The target is a catabolite repression HPr-like phosphocarrier protein from Salipaludibacillus: MEKKLMFCIPKGGFTVRESLEFVNFNSSFECEVSVVKNNRTINAKSILGTLSLLSTSKSGEELMIHLNGEDAEYASQQIARFIDKKITKANSKLDFSKPVESWL

The starting binder is an antibody Fv: VH: EVQLVESGGGLVQPGGSLRLSCAASGFTFSDYEMNWVRQAPGKGLEWVANISRSGAYIYYVDSVRGRFTISRDNAKNSLYLQMNSLRAEDTAVYYCAREAVDENGYYSPYFDYWGQGTLVTVSS VL: DIQMTQSPSTLSASVGDRVTITCRASQSIYTKLAWYQQKPRKAPKLLIYKASTLQSGVPSRFSGSGSGTEFTLTISSLQPDDFATYYCQQYYIYPLTFGGGTKVEIK

A model of the two together, with the target as the first chain:
């Protein structure tokens, strides 16, 4: 089963701690989890790859998360909320009212 | 004390529109995902829509997609449901429901607090 | 979508009886299941989450069990206050879905 999830890098970007939390969270799923940026695909369960990608990503940049496996739909819904929690924590003055219905 | 108070229900003709509101108090509203759940008279519960904390992620049951719009205003501690192109089968009590926080680090959308409901009747 | 099939639809029992309500999922939901009690003209009340964890303030005569696709709610000794309709709900994936309900009537 294949799922795709889009998000924008929130204000302040990802810290090293947040990137490690993201990798650990992604590693809990059975499906393959990848981050796609500018036609480059990184294993989101890889600490080095994910940290390198997120540490060089700036606020407002768009990333795609690609999931492939039996639990892909569950994982996509869980990852969306992980990211949404960071948007809320960013104490943003940016307009996040652009709701995105997750394609399922 | 957590409170959820729905309003905006009433009688409306088929094809009409109605806007439901839910006023939240007793908790930090912006920390919670919110849901609408409905119950037709004498029938069971049907989940209608979910909105994430920021509003970035929204889910609908298929029967209302394209007709209903869930939204929230975190500054006003308020949840909304805009209902357009109403049909007879939309007749129900509509509940505002607060999603529980997490279950061992995972989102677990079960509902720990519910409002008392507001009745929507769609009838010619 | 995950269909939740609840049985029986109606159940009559006497005070003191042991009551069991069954809920089946069309695919594995692991332990992502909640149970609710609803009395006439009232909102549902959460009883159990994670299939078997009792919500705070719920009497210990209520218990839940199961995982995967088969789940049960048990009331060990039915009390007059337990006259209500009971619903199961899966929360594994959207759309969230409920069972059809079980009305428990006191004989």
């Amino acid at each position: 089963m294949e799922k795709k999830l889009m998000f924008c890098i929130p204000k302040g970007g990802f810290t090293v701690r947040e990137s490690l939390e993201f990798v650990n969270f992604n590693s809990s799923f059975e499906c393959e989890v990848s981050v796609v940026k500018n036609n480059r695909t990184i294993n989101a369960k890889s600490i080095l790859g994910t940290l390198s990608l997120l540490s060089t990503s700036k606020s407002g940049e768009e990333l795609m998360i690609h999931l492939n496996g039996e639990d892909a739909e569950y994982a996509s819904q869980q990852i969306a909320r992980f990211i949404d929690k960071k948007i809320t924590k960013a104490n943003s003055k940016l307009d996040f009212s652009k709701p995105v219905e997750s394609w399922l | 004390e957590v409170q959820l108070v729905e309003s905006g229900g009433g009688l409306v003709q088929p094809g009409g529109s109605l806007r439901l509101s839910c006023a939240a108090s007793g908790f930090t509203f912006s920390d919670y995902e919110m849901n609408w759940v409905r119950q037709a008279p004498g029938k069971g519960l049907e989940w209608v829509a979910n909105i994430s904390r920021s509003g970035a992620y929204i889910y609908y049951v298929d029967s209302v997609r394209g007709r209903f719009t869930i939204s929230r205003d975190n500054a006003k501690n308020s949840l909304y449901l805009q209902m357009n192109s109403l049909r007879a089968e939309d007749t129900a009590v509509y509940y505002c429901a607060r999603e529980a926080v997490d279950e061992n680090g995972y989102y677990s959308p079960y509902f720990d607090y519910w409002g008392q409901g507001t009745l929507v009747t769609v009838s010619s | 979508d995950i269909q939740m099939t609840q049985s029986p639809s109606t159940l009559s029992a006497s005070v003191g009886d042991r009551v069991t309500i069954t809920c089946r999922a069309s695919q594995s939901i692991y332990t992502k299941l909640a149970w609710y009690q609803q009395k006439p003209r009232k909102a549902p009340k959460l009883l159990i989450y994670k299939a078997s964890t009792l919500q705070s303030g719920v009497p210990s005569r209520f218990s839940g069990s199961g995982s995967g696709t088969e789940f049960t709610l048990t009331i060990s000794s039915l009390q007059p206050d337990d006259f209500a309709t009971y619903y199961c709900q899966q929360y594994y994936i959207y759309p969230l879905t409920f069972g059809g309900g079980t009305k428990v009537e006191i004989k």

The site centres on the target's helical stretch from Glu73 to Thr88. Light CDR3 meets the Tyr74 end, heavy CDR2 meets target Asp84, and heavy CDR3 reaches from target Arg81 across to Ser28. Binder residues are labelled heavy or light and numbered sequentially along each chain. All structures and binding outcomes here are computed, and none is measured.

In round 1, light p.Tyr92Val is predicted to be very harmful. The original tyrosine rests against target Tyr74, whereas the variant cannot be placed reliably. Valine may be too short to replace that ring contact.

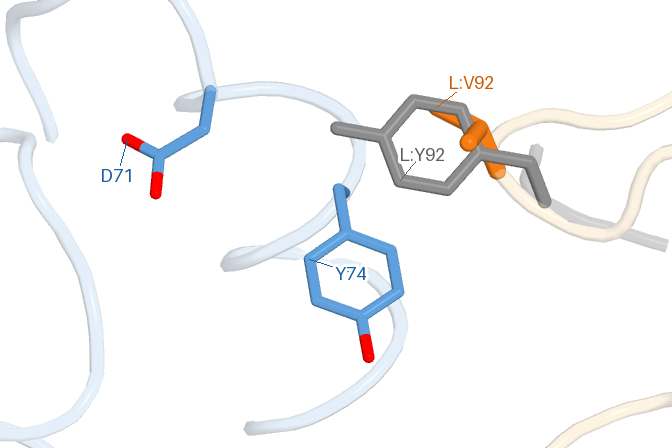
Light p.Tyr92Val, with the old side chain in gray, the new one in orange, and target Asp71 and Tyr74 in blue. These views use one predicted model apiece and draw its polar contacts as dashes; the text follows the consensus of the predictions, so the two can differ.

In round 2, light p.Thr53Asn is predicted to be harmless but brings no gain and is not kept. Neither side chain contacts the target consistently, which probably explains the tolerance.

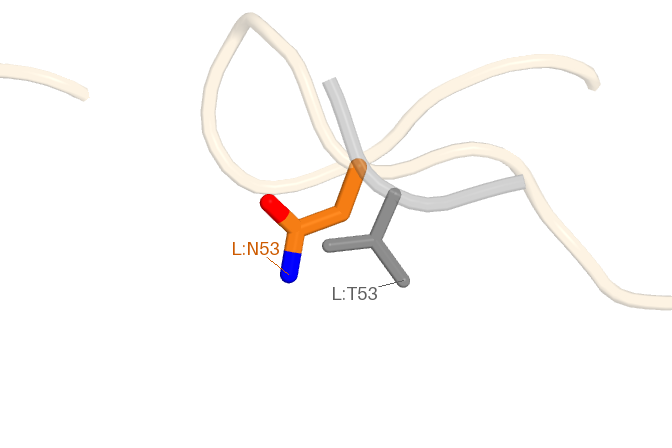
Light p.Thr53Asn, with no target residue near enough to draw.

Round 3 combines heavy p.Tyr57Arg/light p.Tyr94Trp, and the predicted effect is strongly negative. Heavy Tyr57 lies against target Ala80 and Asp84, while light Tyr94 contacts target Gln77 and hydrogen-bonds to Arg81. The variant has no dependable pose; the added charge, the larger ring or both could be responsible.

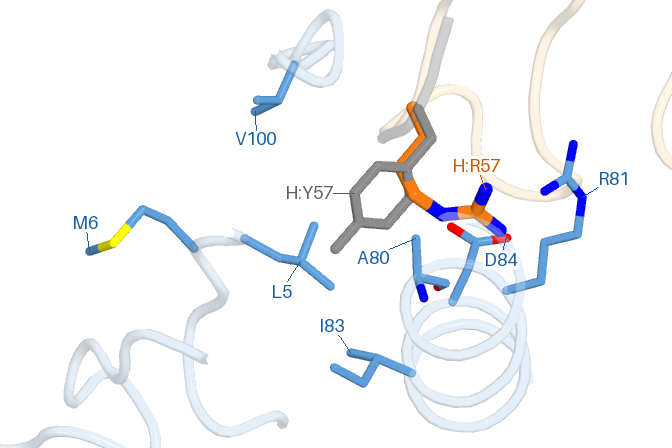
Heavy p.Tyr57Arg laid onto the earlier pose, near target Ala80, Arg81 and Asp84.

In round 4, light p.Tyr92Leu is predicted to be very harmful. With the ring beside target Tyr74 removed, the binding geometry again becomes uncertain. Since both leucine and valine fail, hydrophobicity alone seems insufficient, and a flat aromatic surface may matter.

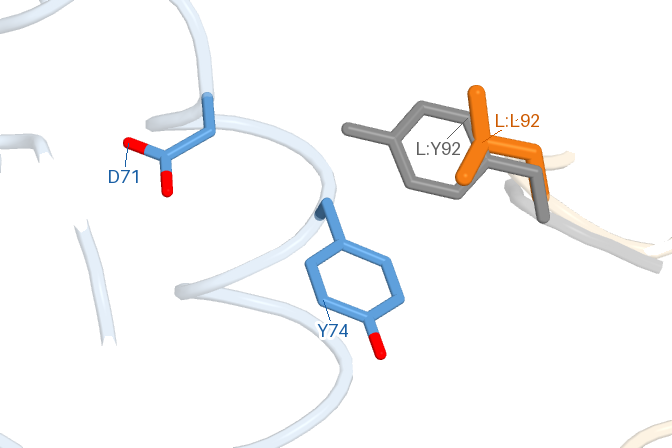
Light p.Tyr92Leu laid onto the earlier pose, beside target Asp71 and Tyr74.

In round 5, heavy p.Ala56Tyr is predicted to be helpful, and the variant becomes the incumbent, the basis for further substitutions. Alanine only grazes target Asp84, Pro99 and Val100. Tyrosine settles against target Phe7, Ile87, Phe96 and Val100, hydrogen-bonds to the Cys8 backbone and pairs its own backbone with that of Val100. The ring plausibly covers hydrophobic surface beyond a methyl group's reach.

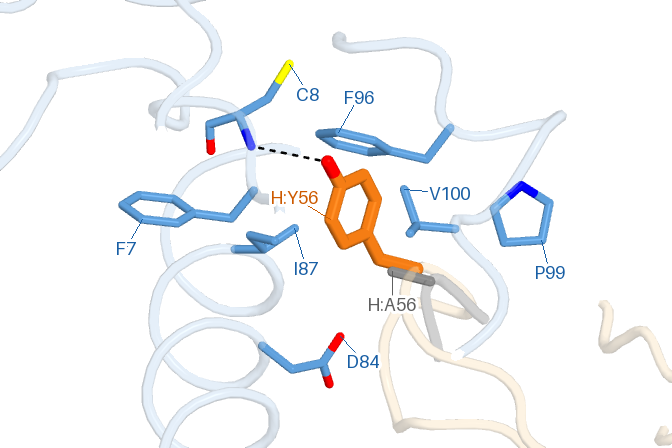
Heavy p.Ala56Tyr among target Phe7, Cys8, Ile87, Phe96 and Val100.

Round 6 introduces heavy p.Tyr57Leu, whose predicted effect is neutral, so tyrosine stays. Leucine retains target Ala80 and Asp84 and adds Arg81, but gives up Leu5, Ile83 and a hydrogen bond to the Met6 backbone. The pose shifts, and heavy Arg53 and Ser54 lose backbone bonds to target Asp84. A ring appears dispensable here.

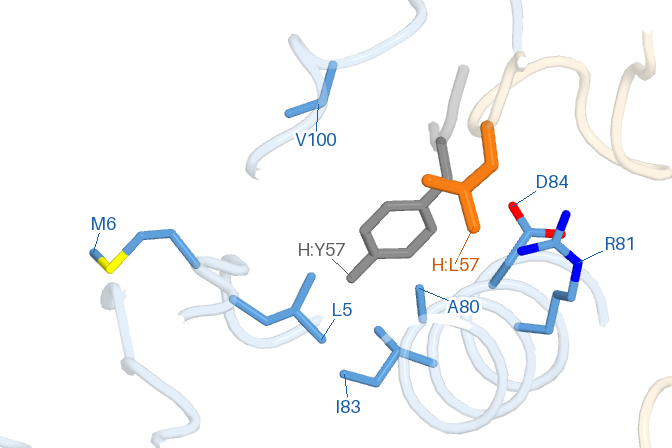
Heavy p.Tyr57Leu near target Leu5, Met6, Ala80 and Asp84.

In round 7, heavy p.Tyr56Phe/heavy p.Asn104Gly/light p.Ile93Leu is predicted to be harmless, and the incumbent stands. Heavy Phe56 contacts target Cys8 without tyrosine's hydrogen bonds or wider packing. Light Leu93 keeps target Glu73 and Tyr74 but loses Gln77, and heavy position 104 makes no stable contact either way. The contacts do not explain why these losses cost so little.

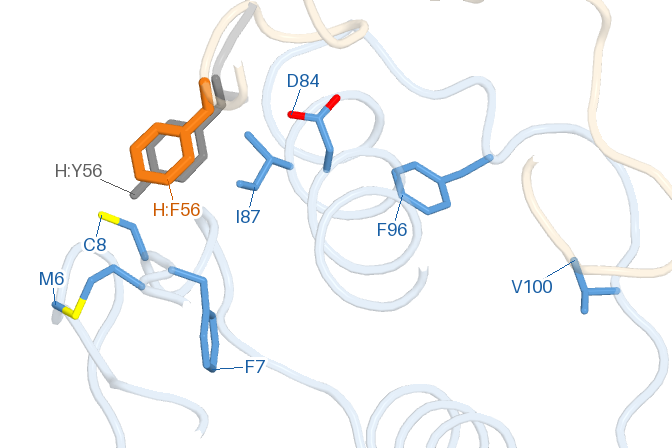
Heavy p.Tyr56Phe near target Phe7, Cys8, Ile87 and Val100.

Round 8 combines heavy p.Asn50Gly/heavy p.Tyr56Phe/light p.Tyr92Arg, with a strongly negative predicted effect. No reliable complex emerges. Heavy Asn50 has no consistent contact to lose, and heavy Phe56 is tolerated in round 7, so removing light Tyr92 from target Tyr74 is the likeliest cause, though it is not isolated.

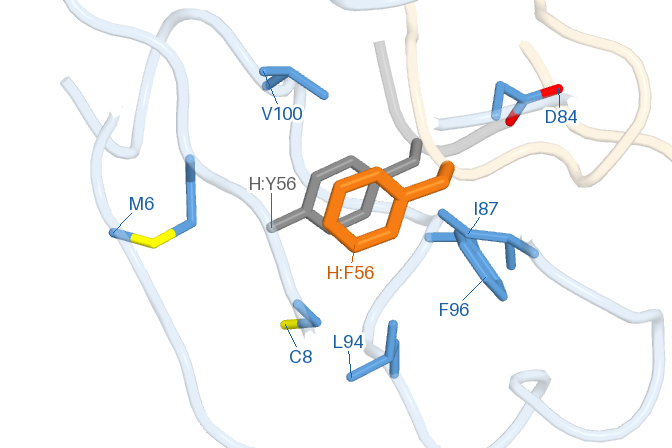
Heavy p.Tyr56Phe near target Met6, Cys8, Ile87 and Phe96.

Round 9 combines heavy p.Glu33Ser/heavy p.Tyr106Arg; the predicted effect is positive, and both enter the incumbent. Heavy Ser33 replaces a salt bridge to target Arg81 with a hydrogen bond and removes a negative charge near target Asp84. Heavy Arg106 preserves the hydrogen bond to target Ser28 and leans on Phe29 instead of Phe25. Heavy Asp102 also gains a salt bridge to target Lys85. Reduced repulsion may contribute, but neither substitution can be credited alone.

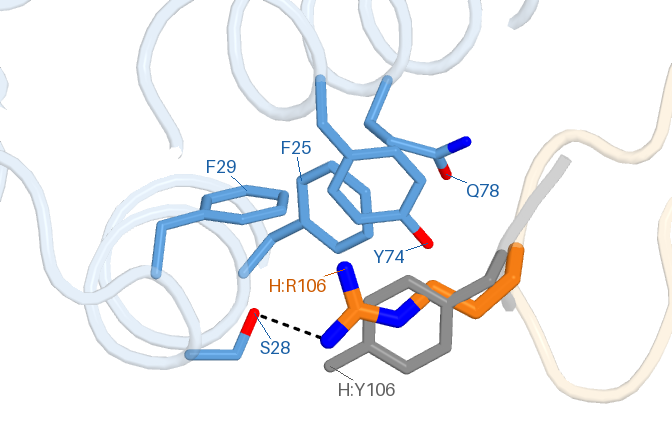
Heavy p.Tyr106Arg beside target Phe25, Ser28 and Phe29.

In round 10, heavy p.Ser54Met is predicted to be very harmful. Serine hydrogen-bonds to target Asp84 through side chain and backbone and touches Ile87. Methionine holds no stable contact, and heavy Ser52 and Arg53 also lose interactions with target Asp84. A long side chain lacking a hydroxyl probably disrupts the loop's fit around the carboxylate.

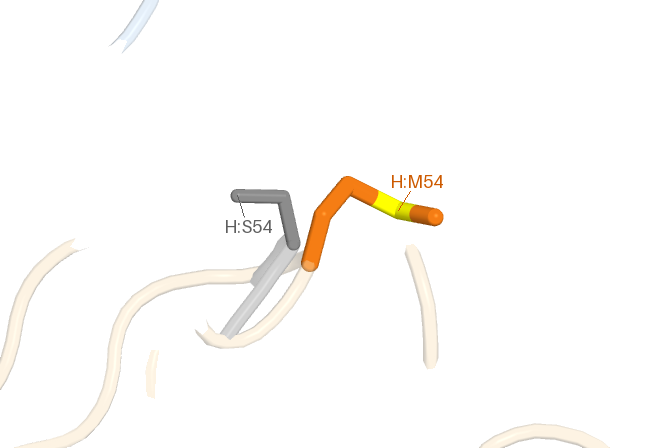
Heavy p.Ser54Met, with the old binder laid onto the new pose and no target residue within drawing range.

In round 11, heavy p.Arg53Gly/light p.Thr53Ser/light p.Tyr94Phe is predicted to be helpful, and all three are carried forward. Heavy Gly53 keeps its backbone bond to target Asp84, although arginine's additional hydrogen bond disappears. Light Phe94 preserves the packing and backbone bond with target Gln77, and light Ser53 remains unengaged. The pose shifts, and heavy Tyr57 gains contact with target Ile83. Glycine might let the loop settle, but the individual contributions are unresolved.

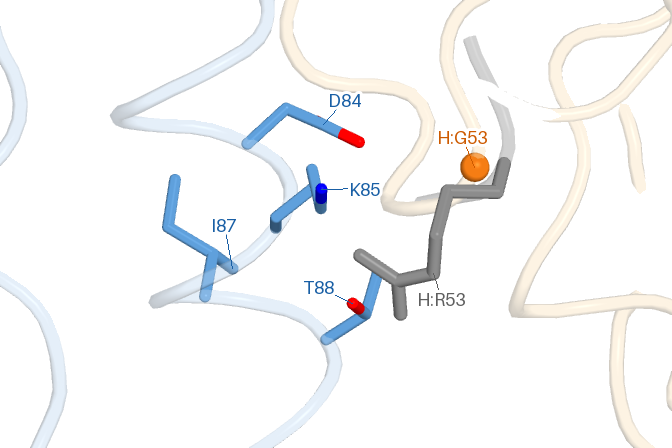
Heavy p.Arg53Gly near target Asp84, Lys85, Ile87 and Thr88.

For round 12, heavy p.Arg106Leu/light p.Phe94Asp, the predicted effect is strongly negative. Heavy Leu106 loses target Ser28 and Phe29 and merely brushes Phe25 and Gln78. Light Asp94 still touches target Gln77 but lacks the backbone bond, and heavy Asp102 loses its salt bridge to target Arg81. Leucine's inability to form side-chain hydrogen bonds and the missing light-chain ring could both contribute.

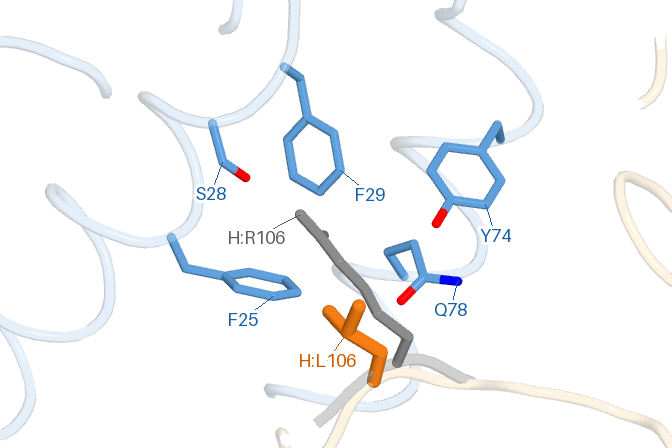
Heavy p.Arg106Leu near target Phe25, Ser28, Phe29 and Gln78.

In round 13, light p.Ile93Arg is predicted to be very harmful. Isoleucine fits against target Glu73, Tyr74 and Gln77; arginine retains only Glu73, without forming a salt bridge. Heavy Asp102 also loses its bridges to target Arg81 and Lys85. Compact hydrophobic packing seems to suit this spot better than a complementary charge, consistent with leucine's tolerance in round 7.

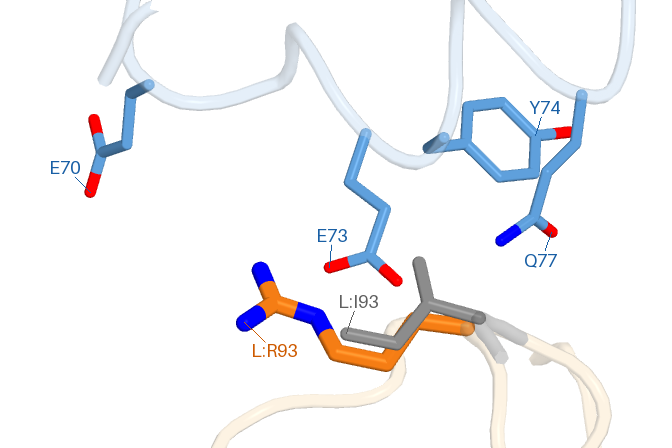
Light p.Ile93Arg beside target Glu70, Glu73, Tyr74 and Gln77.

Round 14 combines heavy p.Tyr56Arg/heavy p.Tyr107Asp, and the predicted effect is strongly negative. Heavy Tyr56, by now against target Met6, Cys8, Glu62 and Ile87, gives way to an arginine that keeps Ile87 and bridges to Asp84. Heavy Asp107 retains target Gln78 and Arg81 and adds salt bridges to Arg81 and Lys85. However, the pose shifts, and heavy Tyr57 loses target Leu5 and Met6. The new charge pairs apparently cannot repay the lost packing.

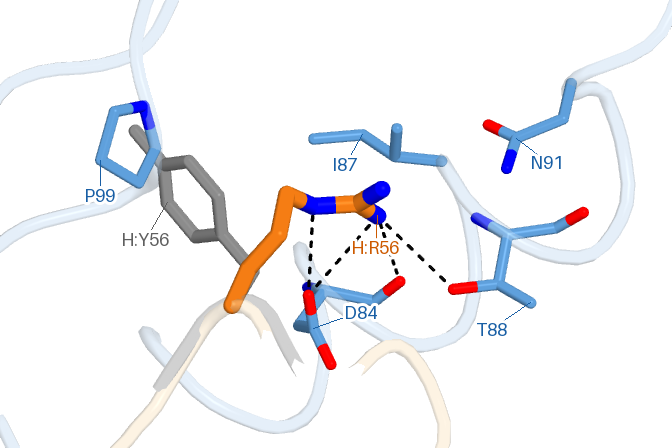
Heavy p.Tyr56Arg, with the old binder laid onto the new pose, near target Asp84, Ile87 and Thr88.

In round 15, heavy p.Gly53Asn/light p.Tyr92Asp/light p.Phe94Ser is predicted to be very harmful. Heavy Asn53 keeps the backbone bond to target Asp84 and adds Thr88, but light Asp92 only skims target Tyr74 and Gln77. Light Ser94 keeps its backbone bond to target Gln77 while its packing moves to Trp103. Loss of the light-chain rings is a plausible cause, though not an isolated one.

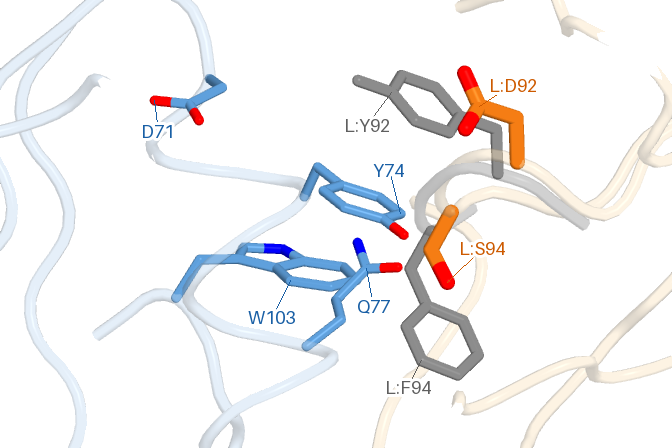
Light p.Tyr92Asp/light p.Phe94Ser near target Asp71, Tyr74, Gln77 and Trp103.

The best design is the round 11 incumbent, carrying heavy p.Glu33Ser/p.Arg53Gly/p.Ala56Tyr/p.Tyr106Arg and light p.Thr53Ser/p.Tyr94Phe. It is predicted to be far better than the start, with a confidently modelled interface.

Its sequence is: VH: EVQLVESGGGLVQPGGSLRLSCAASGFTFSDYSMNWVRQAPGKGLEWVANISGSGYYIYYVDSVRGRFTISRDNAKNSLYLQMNSLRAEDTAVYYCAREAVDENGRYSPYFDYWGQGTLVTVSS VL: DIQMTQSPSTLSASVGDRVTITCRASQSIYTKLAWYQQKPRKAPKLLIYKASSLQSGVPSRFSGSGSGTEFTLTISSLQPDDFATYYCQQYYIFPLTFGGGTKVEIK

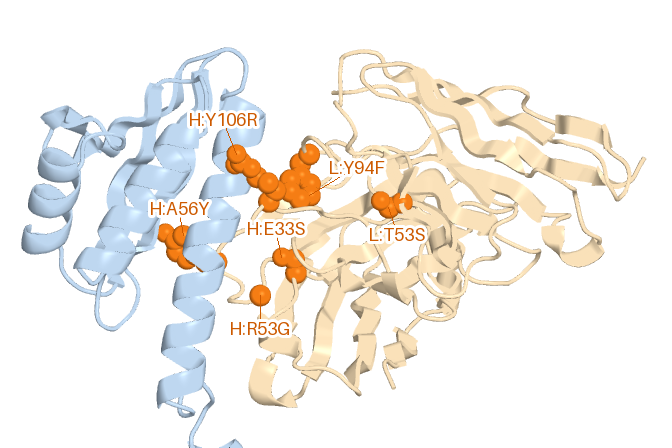
The final complex, with the target pale blue, the binder pale orange and substituted side chains as orange spheres.

The predictions favor a binder that holds the target helix at both ends. Against target Glu73, Tyr74 and Gln77, they prefer tyrosine at light 92, an aliphatic residue at light 93, and phenylalanine or tyrosine at light 94. Around target Asp84, they favor the small residues heavy Ser52, Gly53 and Ser54, with a ring at heavy 56 and tyrosine or leucine at heavy 57 covering adjacent surface. In between, heavy Asp102 pairs with target Arg81 and Lys85, heavy Tyr107 meets target Gln78 and Arg81, and heavy 106 appears to need a long hydrogen-bonding side chain for target Ser28. The predictions argue against replacing light Tyr92 with a nonaromatic residue, adding bulk at heavy 54, or trading established hydrophobic packing for charge, even where an opposite charge lies nearby.